Client: Which surface of the target does this minibinder cover?

Consultant: It lies along an exposed beta-strand edge of a reactive intermediate/imine deaminase from Terriglobales and reaches a neighbouring helix. The structures and binding effects discussed here all come from computation, not from experiment.

Client: Here is the target sequence: MTVGESKGLPFSDGMLVGNTLYIAGQEGTDTNNKLLAGGIGPETQQALENIQNVVKAAGFELKDVVAVTVYLADIHEFGDMNKVYRSVMPDPKPARATVQVAALVNNARIEISAIAVKGK

And here is the 63-residue starting binder: MEEYTITIERDEDGNLNVTAKGKDFVVPVTIPDPNATVEVLAVIVERDEDGNVTFVDLLLRAS

Backbone model:
């Protein structure tokens, strides 16, 4: 089952396999698929909101996210990214990897993928 | 302070699979670039007052 088709990307936002939701990398793009201005802060906020939208569309909750991968264009922006991340992501114990990569599509500052698992 | 093992393996599809494993956490990441190499920058672990992991982050630089 695919999720997030309202964005005009029918195969890209999420895949539900059993009780596990695989969320494709989300950048800080608005509903018109335009990257938000303002750099790492606004982009992180929007990317996480896009993750949340995929989660909710699949009938999951953000607290069901068990693994997150954050891709950064510049690892020196980790602190600013992390400030926004902590303000949005709920507690419980997420596993996260943060990876500086050579480049992201659209010259984005951040891309976030995630895995959610519905409770037993 | 925090004890963990880092495993870095390239699979048959060319993906670079990196795992940080401690006694009570596991953080896997896949870098789908057959030419990438990776540098582990840090493993950050936060715990509550009872010692339970409340947050873990594996920081990498891929190049």
């Amino acid at each position: 089952m695919t999720v997030g088709e309202s964005k005009g990307l029918p195969f890209s936002d999420g895949m539900l396999v059993g009780n596990t939701l695989y969320i494709a990398g989300q950048e800080g793009t608005d509903t018109n698929n335009k990257l938000l201005a303002g750099g790492i802060g606004p982009e992180t906020q929007q990317a996480l909101e896009n993750i949340q939208n995929v989660v909710k569309a699949a009938g999951f909750e953000l607290k069901d996210v068990v693994a997150v991968t954050v891709y950064l264009a510049d690892i020196h922006e980790f602190g600013d990214m992390n400030k926004v991340y902590r303000s949005v992501m709920p507690d419980p114990k997420p596993a996260r990897a943060t990876v500086q990569v050579a480049a992201l599509v659209n010259n984005a500052r951040i891309e976030i993928s995630a895995i959610a698992v519905k409770g037993k | 302070m925090e004890e963990y093992t880092i495993t870095i393996e390239r699979d048959e599809d060319g993906n670079l699979n990196v795992t940080a494993k401690g006694k009570d956490f596991v953080v896997p990441v896949t870098i789908p670039d057959p030419n990438a190499t990776v540098e582990v920058l840090a493993v950050i672990v936060e715990r509550d007052e009872d010692g339970n992991v409340t947050f873990v982050d594996l920081l990498l630089r891929a190049s």

How do they meet?

Consultant: The binder's fifth strand pairs with the target's edge through backbone hydrogen bonds to R96, T98 and Q100. Its third strand rests against target A97, and its fourth reaches target F78 and R86 on the helix. Each trial alters the parent sequence, meaning the best binder so far.

Client: The first trial makes two substitutions, V to S at position 29 and L to M at position 60. What happens?

Consultant: The design is much more likely to bind, by the model, and becomes the parent sequence. On the third strand, S29 only grazes target T69 and A97, where valine packed against A97. On the fifth, M60 keeps leucine's backbone bonds and its contact with target V99. Binder V27, P28 and T30 gain contacts with target R96, A67 and Y71 respectively, while binder R61 leaves target Q100. The third strand may be settling better, though neither substitution can take sole credit.

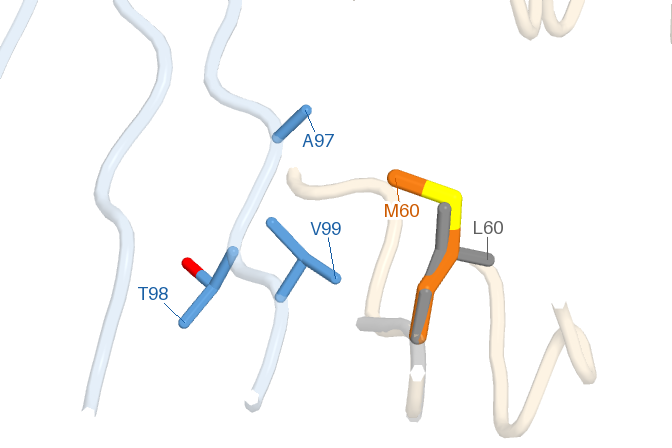
L to M at position 60 beside target A97, T98 and V99, with the old side chain gray, the new one orange and target residues blue. Each close-up shows one of several predicted models, with close polar atoms joined by dashes; only those that persist from model to model count as bonds in the text.

Client: What about I to F at position 31?

Consultant: Binding becomes much less likely in the model. Either side chain packs against target V99 from the third strand, but the new contacts of binder V27, P28 and T30 disappear, even as binder I44 gains one with target F78. The bulkier ring may displace the strand.

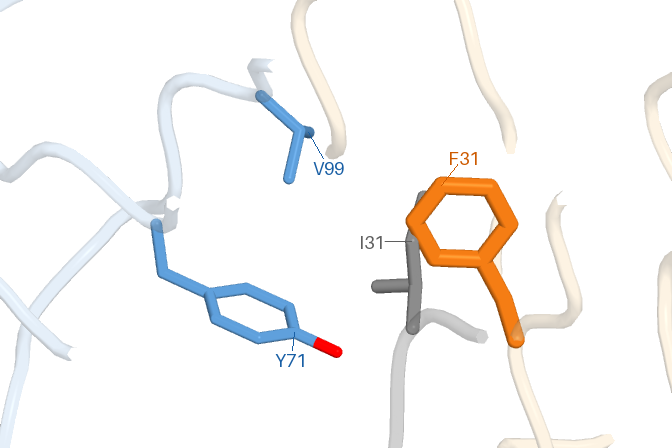
I to F at position 31, near target Y71 and V99.

Client: And F to L at position 55, with A to Y at position 62?

Consultant: The model makes this pair much less likely to bind. In the parent sequence's fifth strand, F55 lies against target R86, K93 and R96, and A62 bonds to the backbone of target Q100. The variant has no reliable placement, so its contacts cannot explain the loss.

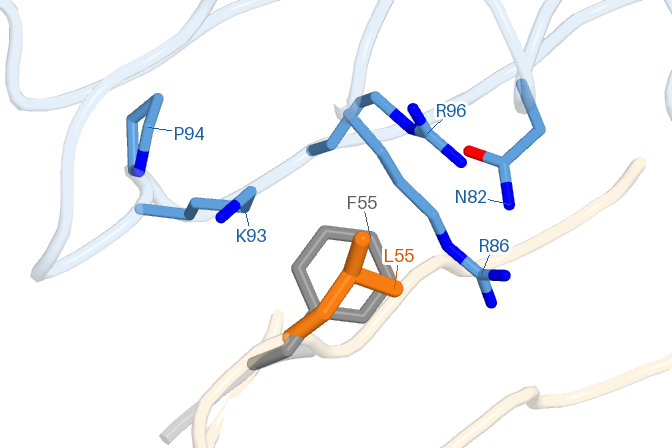
F to L at position 55, among target R86, K93 and R96.

Client: How does V to A at position 26 fare?

Consultant: It is less likely to bind, by the model. This third-strand residue only brushes target A95 before and after, so the contacts offer no explanation. Alanine's weaker preference for strands might matter.

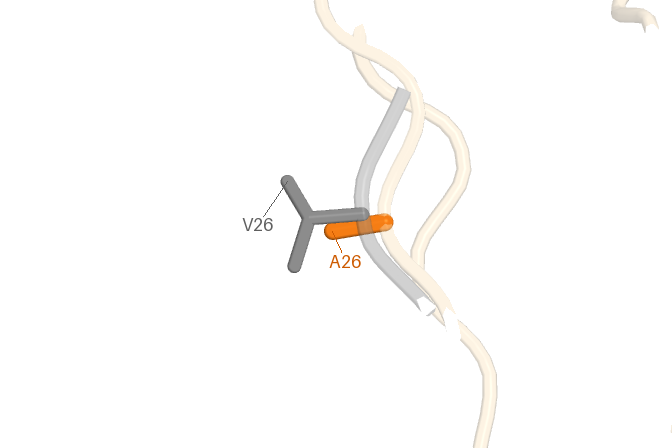
V to A at position 26, with no target residue near enough to draw.

Client: What comes of T to A at position 30 plus V to I at position 56?

Consultant: The predicted chance of binding drops sharply. A30 keeps the backbone hydrogen bond to target Y71, and I56 still covers target A95 and pairs with R96. Only binder F55's contact with target K93 is lost, which hardly accounts for so large an effect.

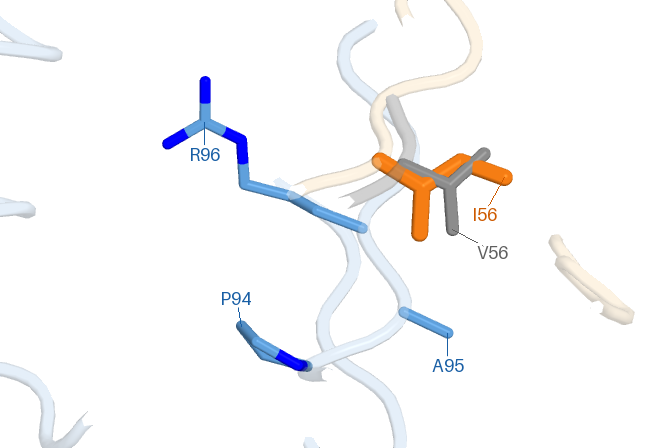
V to I at position 56, beside target P94, A95 and R96.

Client: Take I to E at position 31 and L to T at position 59.

Consultant: That design is far less likely to bind, by the model, and its placement is uncertain. Binder I31 had packed against target V99, and binder L59 against target I75, F78 and T98. Polar replacements plausibly suit these mostly greasy patches poorly, but their effects cannot be separated.

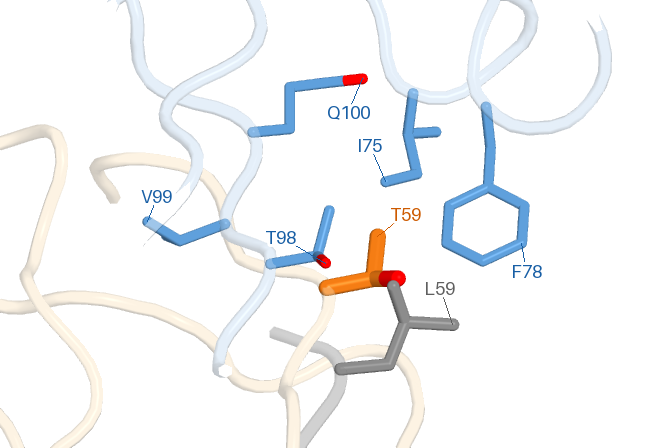
L to T at position 59, laid onto the parent sequence's pose near target I75, F78 and T98.

Client: What of P to V at position 32 with F to D at position 55?

Consultant: By the model, binding is much less likely. No dependable complex emerges to compare with the parent sequence, where loop residue P32 rests on target Y71 and F55 spans target R86, K93 and R96. Losing proline's rigidity or phenylalanine's reach could be responsible.

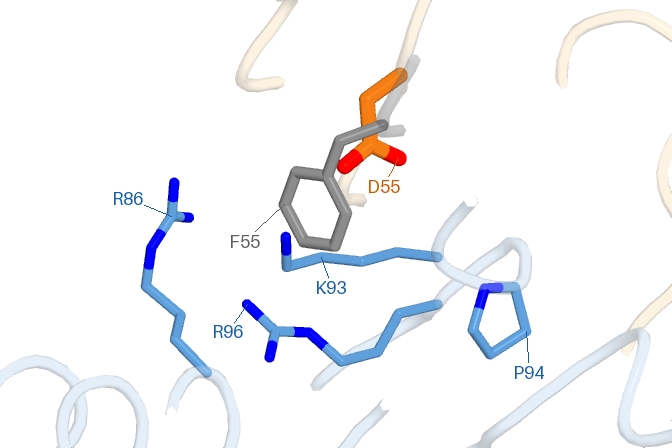
F to D at position 55, facing target R86, K93 and R96.

Client: And I to L at position 31, together with E to A at position 46?

Consultant: This variant is predicted to be far less likely to bind. Its position on the target is unresolved. Alanine cannot form the salt bridge from the binder's fourth strand to target R86, and leucine may fit target V99 differently from isoleucine.

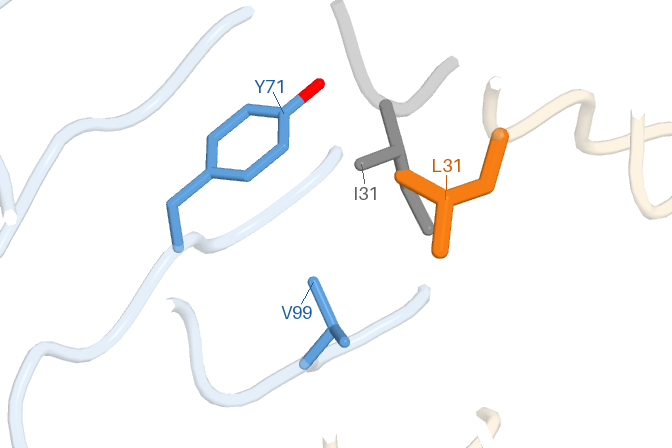
I to L at position 31, near target Y71 and V99.

Client: Suppose I to F at position 31 comes with D to S at position 57?

Consultant: Binding is much less likely, by the model, with no trustworthy arrangement. Binder D57, on the fifth strand, had a salt bridge to target R96 and hydrogen bonds to T98. F31 alone is already very costly but leaves a defined complex, so removing the aspartate may unsettle it further.

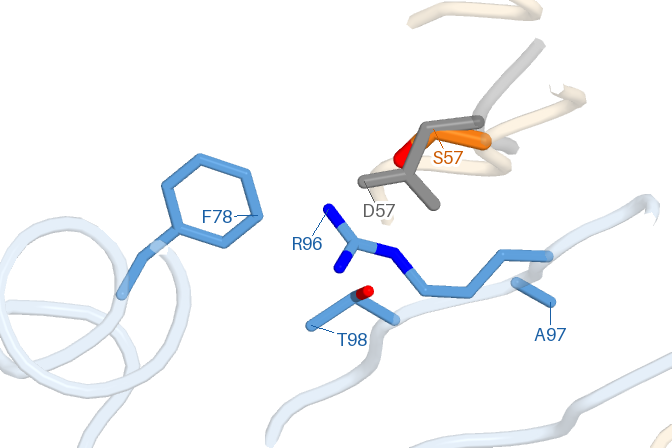
D to S at position 57, beside target F78, R96 and T98.

Client: What does F to E at position 55 do?

Consultant: It makes the design more likely to bind, by the model, and joins S29 and M60 in the parent sequence. E55 gives up the ring's packing on target R96, keeps contact with K93 and forms a salt bridge with R86. Glutamate seems to offer this basic patch both charge and reach. The shorter aspartate appears only alongside another substitution, so that comparison is loose.

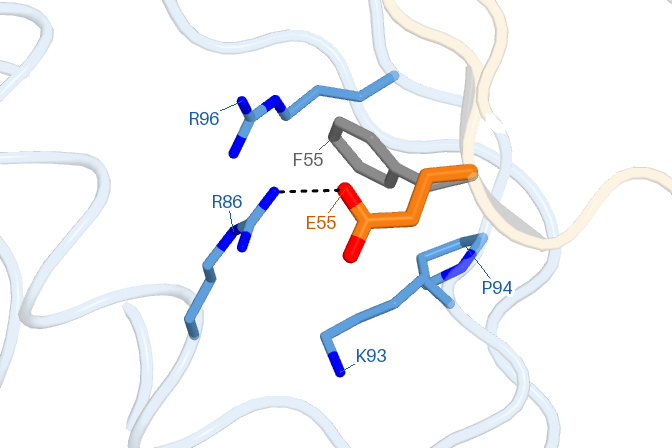
F to E at position 55, among target R86, K93 and R96.

Client: How about S to V at position 29 and T to V at position 30?

Consultant: The modelled likelihood of binding falls steeply. V29 packs against target T69 and A97, which serine only skims, and V30 keeps the backbone bond to target Y71. However, binder V27 loses target A95 and R96, and binder P28 loses target A67. This partly reverses the first trial, suggesting that a small residue at 29 lets its neighbours lie closer.

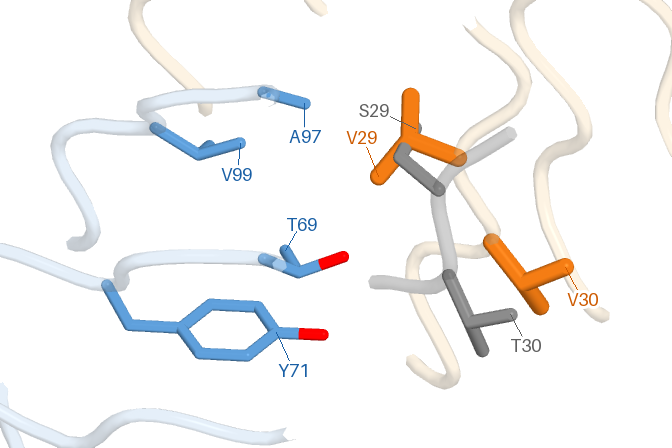
S to V at position 29 and T to V at position 30, near target T69, Y71 and A97.

Client: And P to K at position 28?

Consultant: Lysine leaves the design much less likely to bind, by the model. Proline had rested against target A67, whereas the variant cannot be placed with confidence. A long, charged side chain may suit that small nonpolar spot poorly, or proline may help shape the third strand.

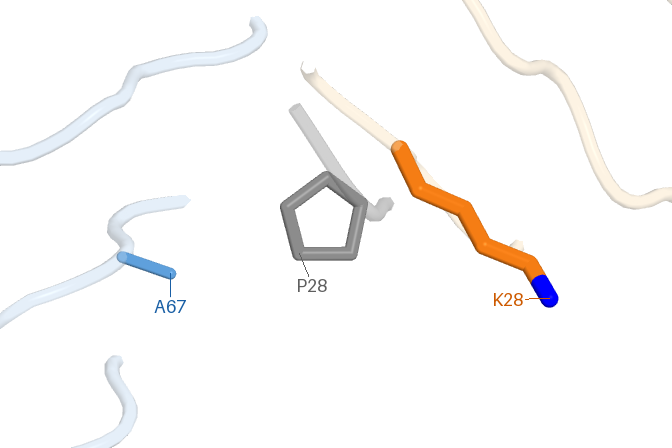
P to K at position 28, beside target A67.

Client: What follows from M to Q at position 60?

Consultant: The model finds binding far less likely. Q60 retains the backbone bonds to target T98 and Q100 and still touches V99, while binder L59 loses target F78. A polar amide is probably a poorer partner for target V99 than methionine's hydrophobic chain.

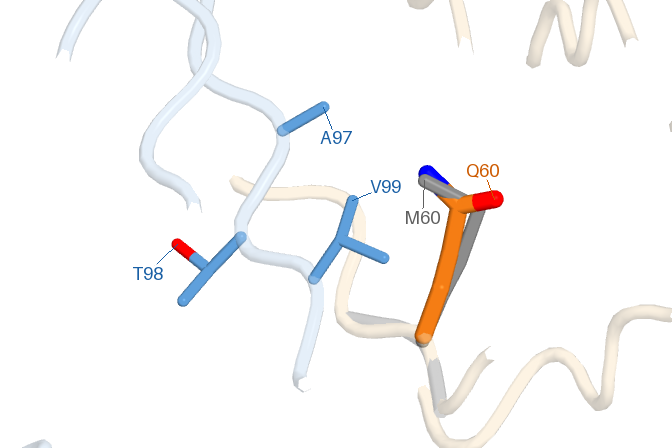
M to Q at position 60, against target A97, T98 and V99.

Client: Consider P to T at position 28 with E to Y at position 55.

Consultant: Together they make binding much less likely in the model, and no clear binding geometry remains. They remove both the proline on target A67 and the charge paired with target R86. Either loss could matter.

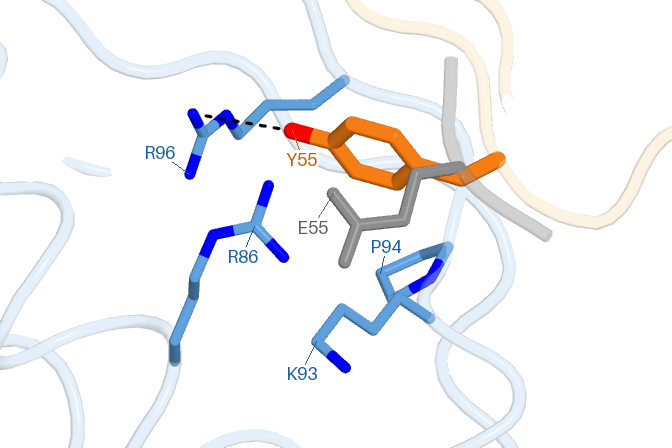
E to Y at position 55, near target R86, K93 and R96.

Client: How does L to V at position 59 turn out?

Consultant: It is about as likely to bind, by the model, so the parent sequence keeps leucine. Valine barely reaches target I75, F78 and T98, all of which leucine packs against. Close packing here seems dispensable, or valine's preference for strands may compensate.

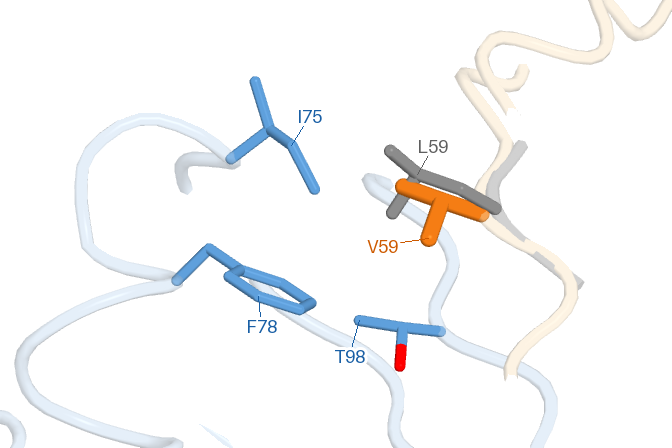
L to V at position 59, facing target I75, F78 and T98.

Client: And E to D at position 46?

Consultant: The predicted likelihood of binding is essentially unchanged, and E46 stays. The shorter aspartate trades the salt bridge with target R86 for a faint contact. Binder E55 also pairs with that arginine, which may cushion the loss.

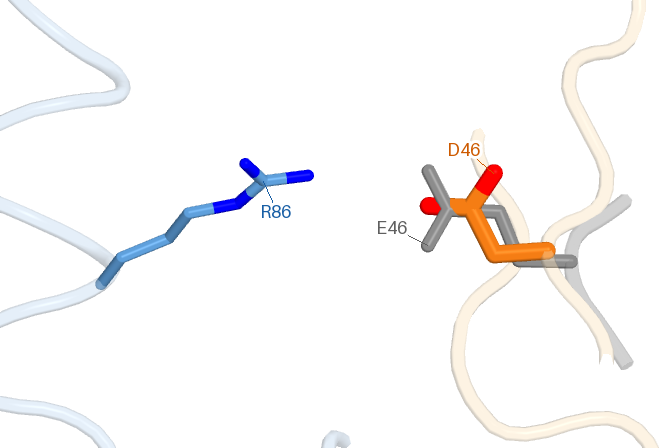
E to D at position 46, beside target R86.

Client: What about L to I at position 58?

Consultant: The design is less likely to bind, by the model. Both residues pair the fifth strand with target R96 and T98 and pack against A97, so the contacts leave this unexplained. Isoleucine's branching near the backbone may fit less comfortably.

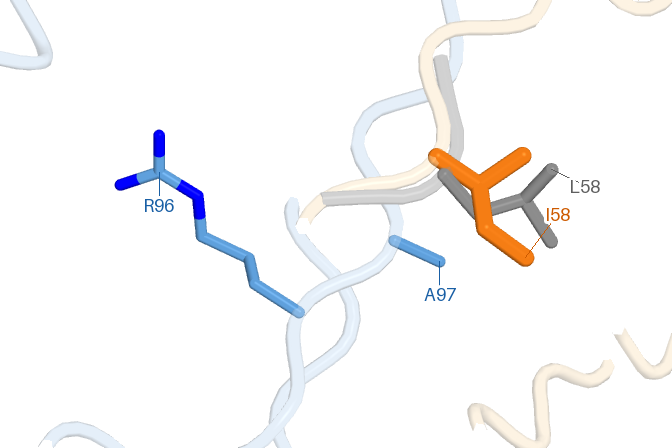
L to I at position 58, next to target R96 and A97.

Client: And L to S at position 58?

Consultant: Serine also makes binding less likely in the model. The backbone bonds and the contact with target A97 persist, but binder E46 loses its salt bridge to target R86. Taken with isoleucine, this suggests that leucine's shape matters, beyond its hydrophobicity.

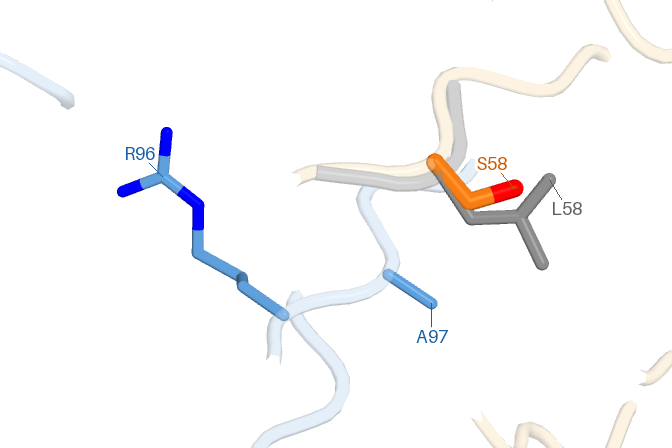
L to S at position 58, next to target R96 and A97.

Client: What happens with E to M at position 55 and M to E at position 60?

Consultant: The swap is much less likely to bind, by the model, and yields no reliable complex. It removes the charge facing target R86 and puts a charge where methionine met target V99. Both look unfavorable, though neither is tested alone.

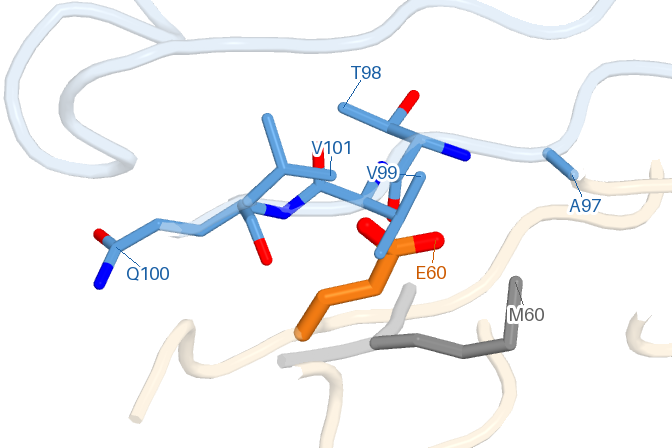
M to E at position 60, laid onto the parent sequence's pose near target T98, V99 and Q100.

Client: Which design comes out best overall?

Consultant: The one combining V to S at position 29, F to E at position 55 and L to M at position 60. By the model, it is much more likely to bind than the starting design. Its sequence is: MEEYTITIERDEDGNLNVTAKGKDFVVPSTIPDPNATVEVLAVIVERDEDGNVTEVDLLMRAS

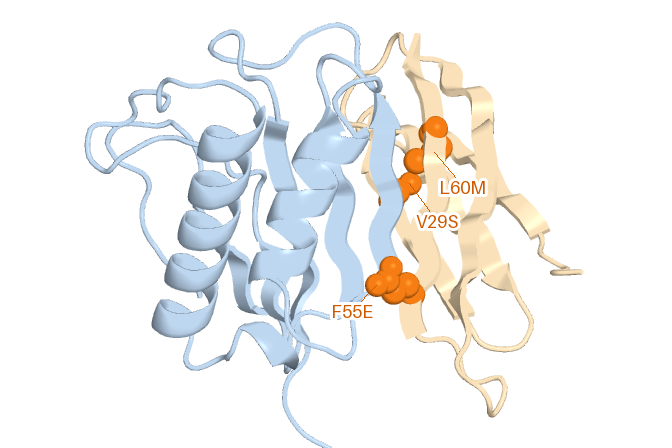
The final complex, with the target pale blue, the binder pale orange and side chains that differ from the start as orange spheres.

Client: So what does this target want from a binder?

Consultant: The predictions favor a strand whose backbone, at binder positions 56, 58, 60 and 62, pairs with target R96, T98 and Q100. Along it, they favor nonpolar side chains over nonpolar ones: binder V56 on target A95, L58 on target A97 and M60 on target V99. Acidic residues suit the basic patch, with binder E55 and E46 at target R86 and binder D57 at target R96. There is some latitude, since position 46 tolerates aspartate and position 59 valine.

Beside that strand, the predictions favor a close-lying stretch of binder V27, P28, T30, I31 and P32, probably helped by a small residue at 29. They argue against an aromatic ring at 31, lysine at 28, alanine at 26, isoleucine or serine at 58, and a polar side chain at 60.